# Reshaping a minibinder against MxaD

Our target was the MxaD protein from Haloactinopolyspora alba.

Target sequence: MPHAEATATIATDADTLWRVAGDFGSVGAWHPWLTSTSTDGAEPGARRTAIAADGSQQIEQLVHIDPANRYYRYTMESTPLPVADYVAEFRIDPIDGSSCVIRWTADFRATSGQEADAVDTVQSFLAAGVEELRQRHA

Starting minibinder, 74 residues: MSELERQMYLLFKYFPFPFSMMFRLQRVLKRKLSPSAEELEEEFEEAKKDPEKRERLIRLFEEAIRKDEEEERR

Every structure and binding outcome here was predicted by computer, and none was measured.

## The connecting loop and the second helix

The first mutant carried Phe17Ile, in the loop between the binder's first two helices, and was predicted to be neutral. Phenylalanine had only grazed the target's Ala52 and Asp54, and isoleucine only grazed its Ala53, so there was probably little packing to gain or lose. The starting design remained the template, meaning the best design so far, on which the next mutant was built.

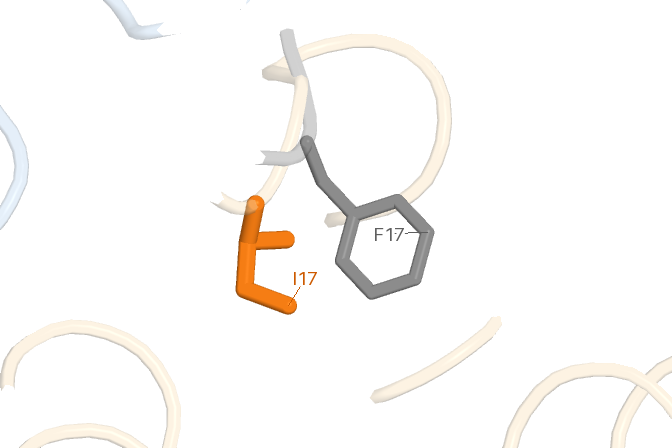
Phe17Ile, with the old side chain gray and the new one orange; target residues, blue in close-ups, are too distant to appear here. Throughout, dashed lines are the polar contacts of just the one model drawn; the discussion ignores those that don't recur across predictions.

In the same loop came Pro16Asn with Pro18Ala, and predicted affinity was far lower. Pro16 had brushed the target's Ala53 and Asp54, and Pro18 had rested against that aspartate. Without them, the binder could not be placed reliably on MxaD. Proline restricts the backbone, so the loop may have lost a shape it needed, though we cannot say which replacement mattered more.

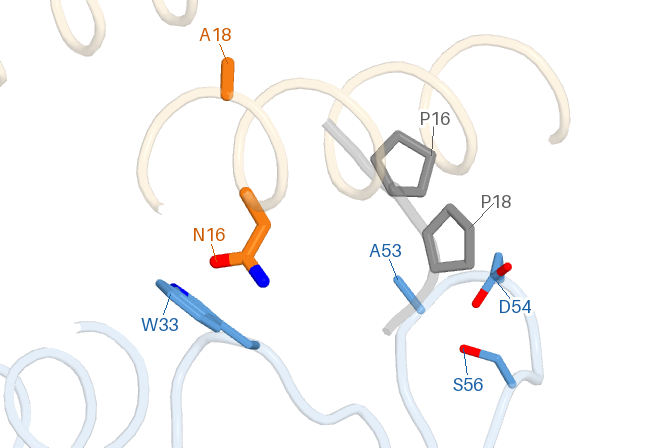
Pro16Asn and Pro18Ala, laid onto the template's pose, beside target Trp33, Ala53, Asp54 and Ser56.

Gln26Asn, in the second helix, was predicted to be beneficial. Glutamine had lain against the target's Asp120 and hydrogen-bonded to its Ser124, and asparagine did both as well. An amide on a shorter arm has less freedom to give up on binding, which might help, but the contacts alone did not explain the gain. This mutant became the template.

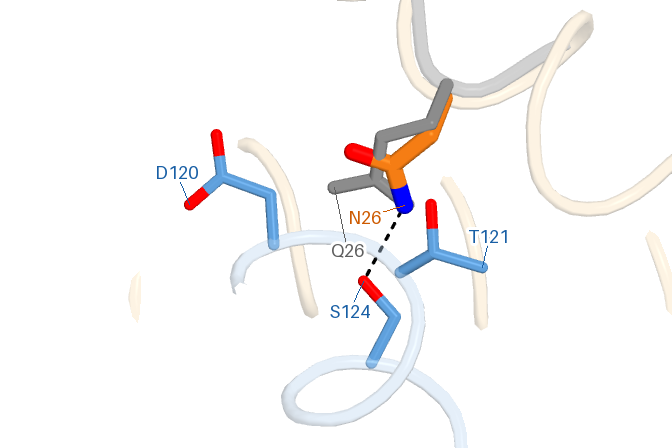
Gln26Asn beside target Asp120, Thr121 and Ser124.

At the start of that helix, Phe19Leu left predicted affinity about the same. The ring had reached a broad patch of the target: Leu34, Ala50, Ala52, Ser56, Gln57, Gln58, Pro80 and Phe125. Leucine still met Leu34, Ala52, Ser56 and Gln57, and kept the backbone hydrogen bond to Ser56. A smaller hydrophobic side chain apparently filled enough of the site. With no clear gain, the template kept Phe19.

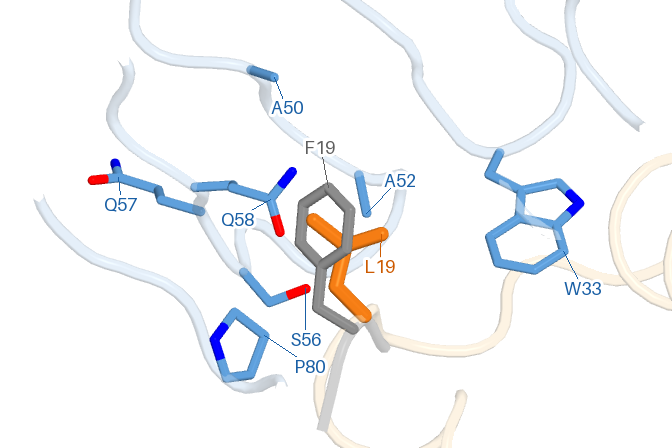
Phe19Leu among target Trp33, Ala50, Ala52, Ser56, Gln57, Gln58 and Pro80.

One turn along, the prediction for Phe23Val was neutral. Phenylalanine had covered the target's Pro82, Gln114, Asp117 and Ala118, while valine held on to Pro82 and picked up Thr121. An aromatic ring seemed dispensable here, but the replacement was not carried forward.

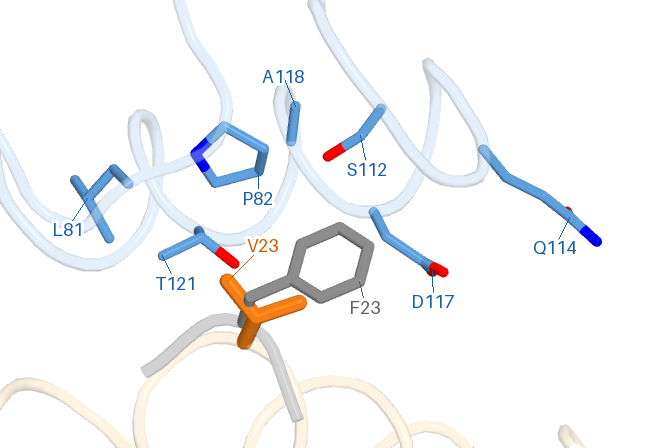
Phe23Val with target residues including Pro82, Gln114, Asp117, Ala118 and Thr121.

## The amino terminus, the loop and position 19

Met1Gln changed the binder's very first residue, and predicted affinity was lower. Both side chains leaned on the target's Glu131, so the contacts offered no clear reason. Perhaps methionine suited the carbon stem of that glutamate better than a polar amide did.

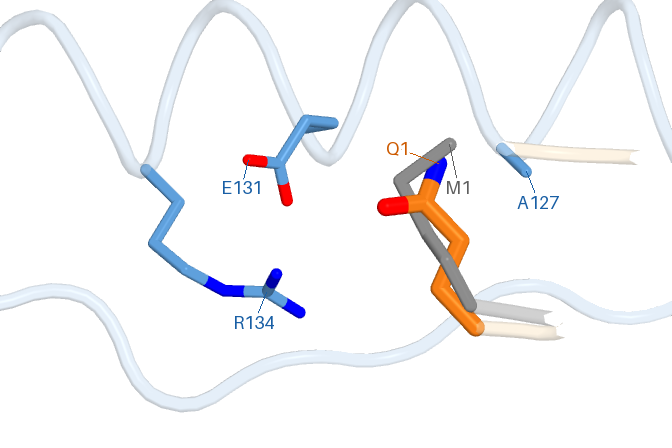
Met1Gln near target Ala127, Glu131 and Arg134.

The next mutant combined Phe17Ile and Phe19Leu, a pairing predicted to be strongly deleterious. Position 17 stayed at the fringe of the interface. Leu19 retained the target's Ala52 and Ser56 through Gln58, but lacked the ring's contacts with Leu34, Ala50, Pro80 and Phe125. Farther off, binder Arg27 lost its salt bridge to target Asp117. Recall that each replacement had been neutral alone, although Phe17Ile was tried before Asn26 arrived. Removing two nearby rings at once may have unsettled the turn into the second helix.

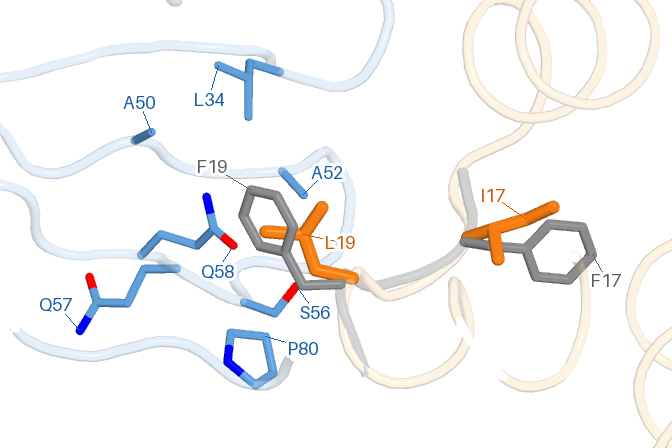
Phe17Ile and Phe19Leu with target Leu34, Ala50, Ala52, Ser56, Gln57, Gln58 and Pro80.

With Met1Ile at the terminus and Pro16Val in the loop, predicted affinity was much lower than the template's. Each new side chain kept its predecessor's partner on the target, Glu131 for position 1 and Ala53 for position 16. Binder Phe23 gained target Thr121, while the salt bridge from binder Arg27 to target Asp117 disappeared. These modest shifts hardly explained so large a drop. A looser loop was one possibility, but neither replacement was tested alone.

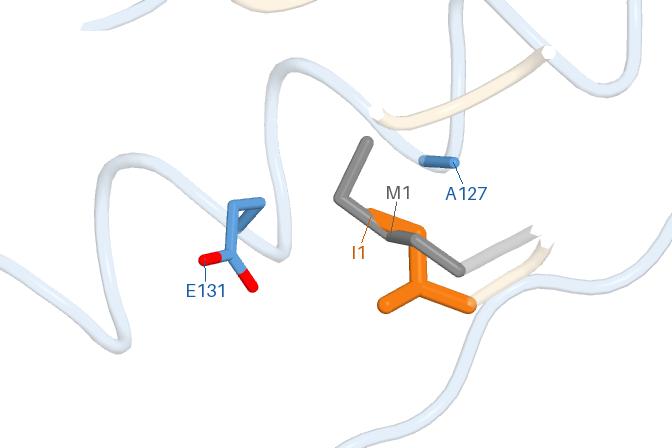
Met1Ile beside target Ala127 and Glu131.

Back in the second helix, Phe19Val was predicted to be deleterious. In place of the ring's broad footprint, valine touched just Trp33 and Ala52 of the target, and the backbone hydrogen bond to Ser56 was gone. A new hydrogen bond from binder Ser20 to target Asp54 evidently did not compensate. Compare leucine, which had been tolerated alone: valine is shorter, branches right beside the backbone and is less comfortable in a helix, so it probably fitted this site poorly.

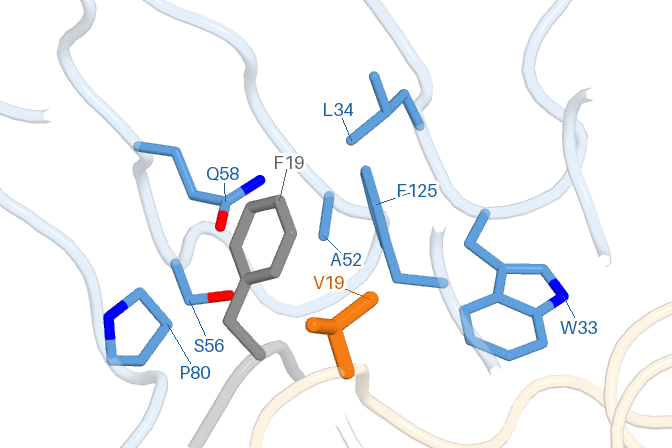
Phe19Val among target Trp33, Leu34, Ala52, Ser56, Gln58, Pro80 and Phe125.

Putting Met1Gln and Phe19Val together gave far lower predicted affinity. In the template, Met1 had met target Glu131 and Phe19 had filled the site around target Ala52 and Ser56. The mutant had no trustworthy docked arrangement from which to read new contacts. Each replacement had been unfavorable alone, and their costs plausibly accumulated.

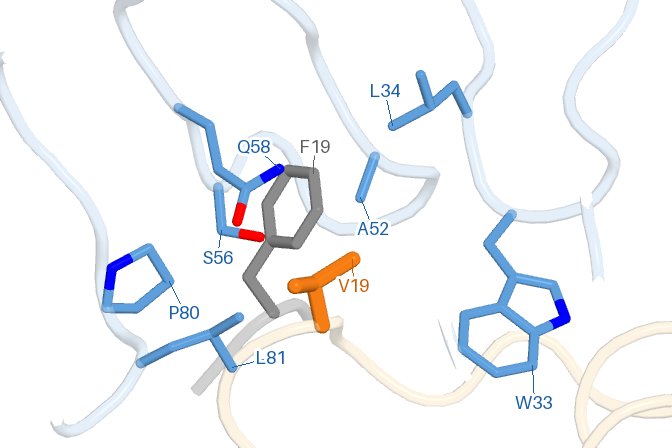
Phe19Val with target residues including Trp33, Ala52, Ser56, Pro80 and Leu81.

## The first helix and its neighbors

Phe12Ala, in the first helix, was paired with Phe19Leu, and predicted affinity was far higher. Phe12 had pressed against the target's Trp33, and the much smaller alanine touched both Trp33 and Pro32. Leu19 covered less than the ring had, but met target Ala52, Gln57, Gln58 and Pro80 and preserved the backbone hydrogen bond to Ser56.

Contacts shifted along both helices. The binder's Lys13, Phe23 and Lys30 gained packing against the target's Pro32, Thr121 and Asp120, respectively. Meanwhile binder Tyr9 lost its hydrogen bond to target Gln135, and binder Met22 drew away from target Leu81 and Phe125.

Because Phe19Leu alone had been neutral on this same template, the difference pointed to Phe12Ala, at least in the company of Leu19. Removing a bulky ring may have let the binder settle more snugly around the target's Pro32 and Trp33. Both replacements joined Asn26 in the new template.

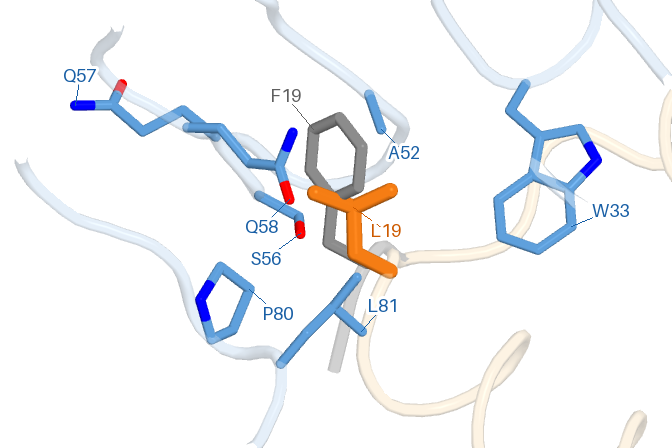
Phe19Leu surrounded by target Trp33, Ala52, Ser56, Gln57, Gln58, Pro80 and Leu81.

Earlier in the first helix, Glu5Ile was predicted to be neutral. Glutamate had hydrogen-bonded to the target's Gln123 and lain against both Gln123 and Ala127. Isoleucine kept only the Ala127 contact. The hydrogen bond seemed to be worth little, as often happens where water can compete for the same groups. Glu5 stayed in the template.

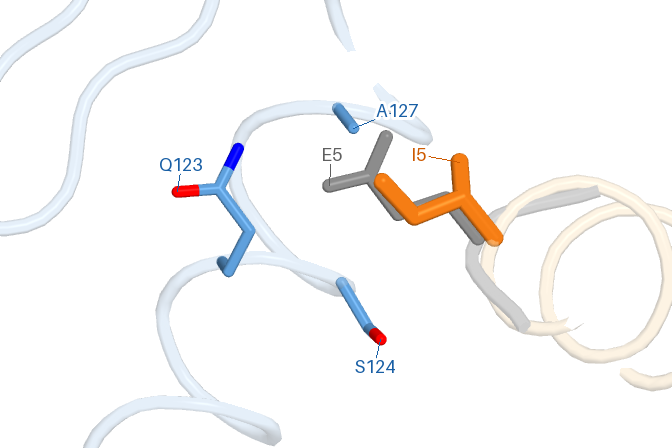
Glu5Ile opposite target Gln123, Ser124 and Ala127.

Ser36Asp, in the loop beyond the second helix, made no appreciable difference to predicted affinity. Neither serine nor aspartate had a lasting contact with MxaD, so the added negative charge presumably lay too far away to matter. It was not retained.

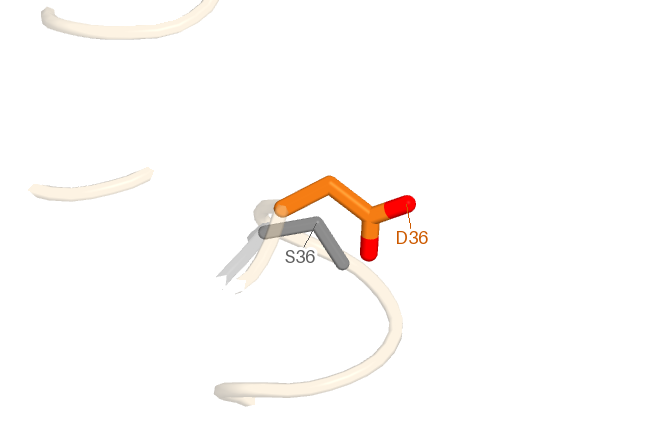
Ser36Asp, with no target residue near enough to be drawn.

For Glu5Gly, back in the first helix, the prediction was deleterious. Glycine gave up the glutamate's contacts with target Gln123 and Ala127 and merely skimmed Ser124. Isoleucine had lost the same hydrogen bond without penalty, so that loss was an unlikely explanation. More probably, glycine's flexibility weakened the helix, or having no side chain left too little surface to meet the target.

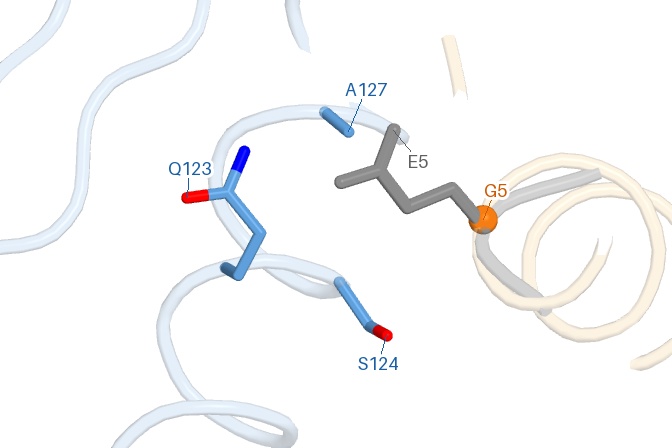
Glu5Gly facing target Gln123, Ser124 and Ala127.

At the same position, Glu5Gln left predicted affinity essentially level with the template's. Glutamine has nearly the shape of glutamate without the charge. It stayed against the target's Ala127 but no longer engaged Gln123, suggesting that neither the charge nor the hydrogen bond was required. The template was unchanged.

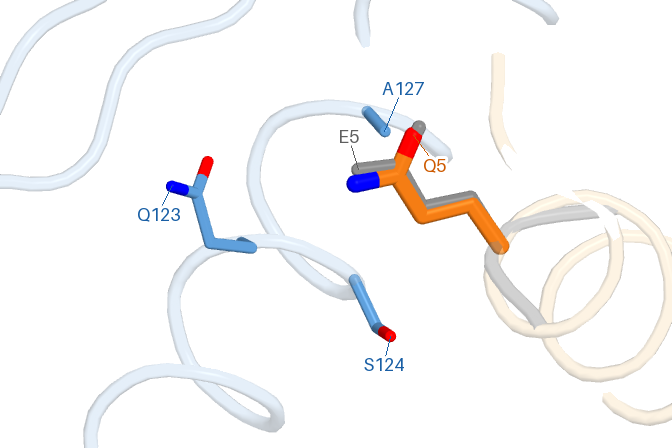
Glu5Gln alongside target Gln123, Ser124 and Ala127.

## The binding faces of both helices

Leu19Gln and Phe23Trp, made together in the second helix, were predicted to be highly deleterious. Of leucine's partners on the target, glutamine kept only Ala52, losing Gln57, Gln58, Pro80 and the backbone hydrogen bond to Ser56. Tryptophan met the same target residues as Phe23 had: Pro82, Asp117 and Thr121. Elsewhere, binder Lys13 left target Pro32, and binder Asn26 lost a hydrogen bond to the backbone of target Asp120. A polar amide may have been a poor match for the site at position 19, but the larger ring could also have displaced the helix, and this mutant could not separate the two.

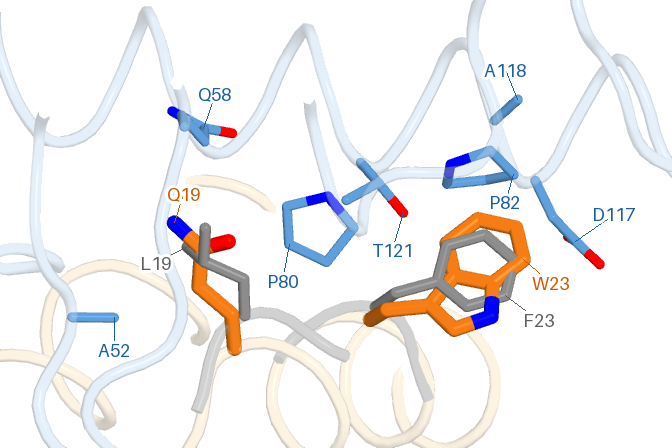
Leu19Gln and Phe23Trp with target residues including Ala52, Gln58, Pro80, Pro82, Asp117 and Thr121.

In the first helix, Met8Ile with Tyr9Leu sent predicted affinity far lower. Met8 had nestled against the target's Trp33 and Ser124. Tyr9 had spanned its Pro32, Ala128, Glu131 and Glu132, with a hydrogen bond to Glu132. No dependable binding geometry emerged for the mutant. Isoleucine lacks methionine's flexible reach, and leucine has neither tyrosine's ring nor its hydroxyl, so either replacement, or both, could have been responsible.

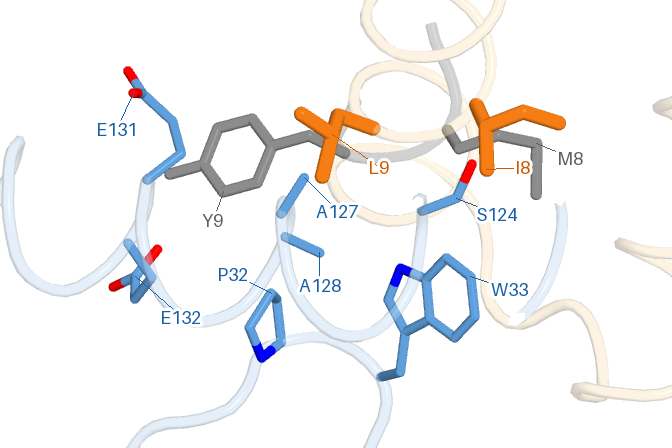
Met8Ile and Tyr9Leu with target Pro32, Trp33, Ser124, Ala127, Ala128, Glu131 and Glu132.

Glu5Ala, in the same helix, came out neutral in the prediction and was not adopted. Alanine lost the glutamate's hold on target Gln123 and made only glancing contact with Ser124 and Ala127. Binder Asn26 also lost its hydrogen bond to the backbone of target Asp120, at no evident cost. Alanine favors helices and differs from glycine by a single methyl group, which supported the idea that position 5 mattered more for the helix than for any particular contact.

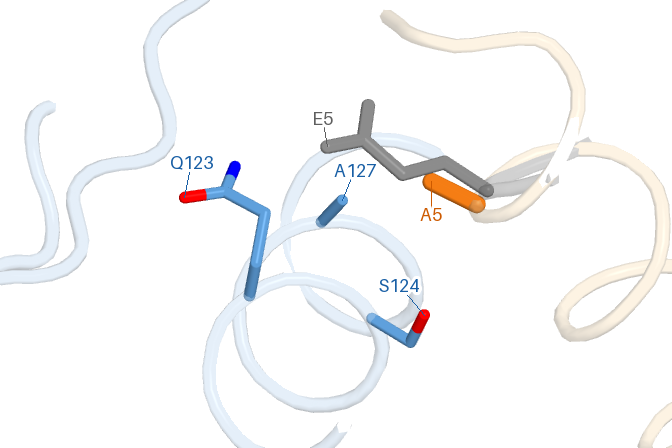
Glu5Ala across from target Gln123, Ser124 and Ala127.

## What MxaD wanted at the interface

The best design overall carried Phe12Ala, Phe19Leu and Gln26Asn. Its predicted affinity was far higher than the starting design's, and its interface was modelled with confidence.

Final sequence: MSELERQMYLLAKYFPFPLSMMFRLNRVLKRKLSPSAEELEEEFEEAKKDPEKRERLIRLFEEAIRKDEEEERR

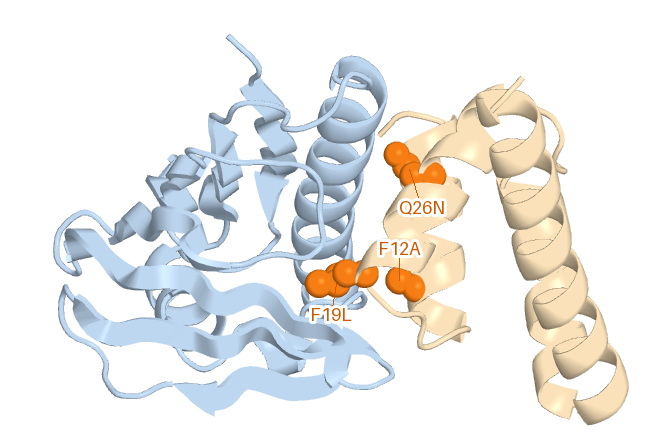
The whole final complex, with the target pale blue, the binder pale orange, and the side chains changed by Phe12Ala, Phe19Leu and Gln26Asn as orange spheres.

So what did the predictions favor? On the binder's first helix, they favored a small side chain at position 12, facing the target's Pro32 and Trp33, with alanine tested only alongside Leu19. They also favored keeping the flexible Met8 against target Trp33 together with the aromatic Tyr9, which hydrogen-bonded to target Glu132. Binder Lys13 formed a salt bridge to that same glutamate, though it was never varied.

On the second helix, they favored a sizeable hydrophobic residue at position 19, leucine or phenylalanine, reaching target Ala52 and Gln57 and keeping the backbone hydrogen bond to Ser56. Position 23 accepted either phenylalanine or valine against target Pro82. At position 26, the short amide of asparagine was preferred beside target Asp120 and Ser124. The binder's Arg27 and Lys30, also never varied, offered positive charge to the target's Asp117 and Asp120.

The predictions argued against valine at binder position 19, glutamine at position 1 and glycine at the otherwise tolerant position 5. They also disfavored Leu19Gln with Phe23Trp, and both double mutants that removed proline from the connecting loop. Finally, they favored judging replacements in combination: Phe19Leu was predicted to be neutral alone, strongly deleterious with Phe17Ile and strongly beneficial with Phe12Ala.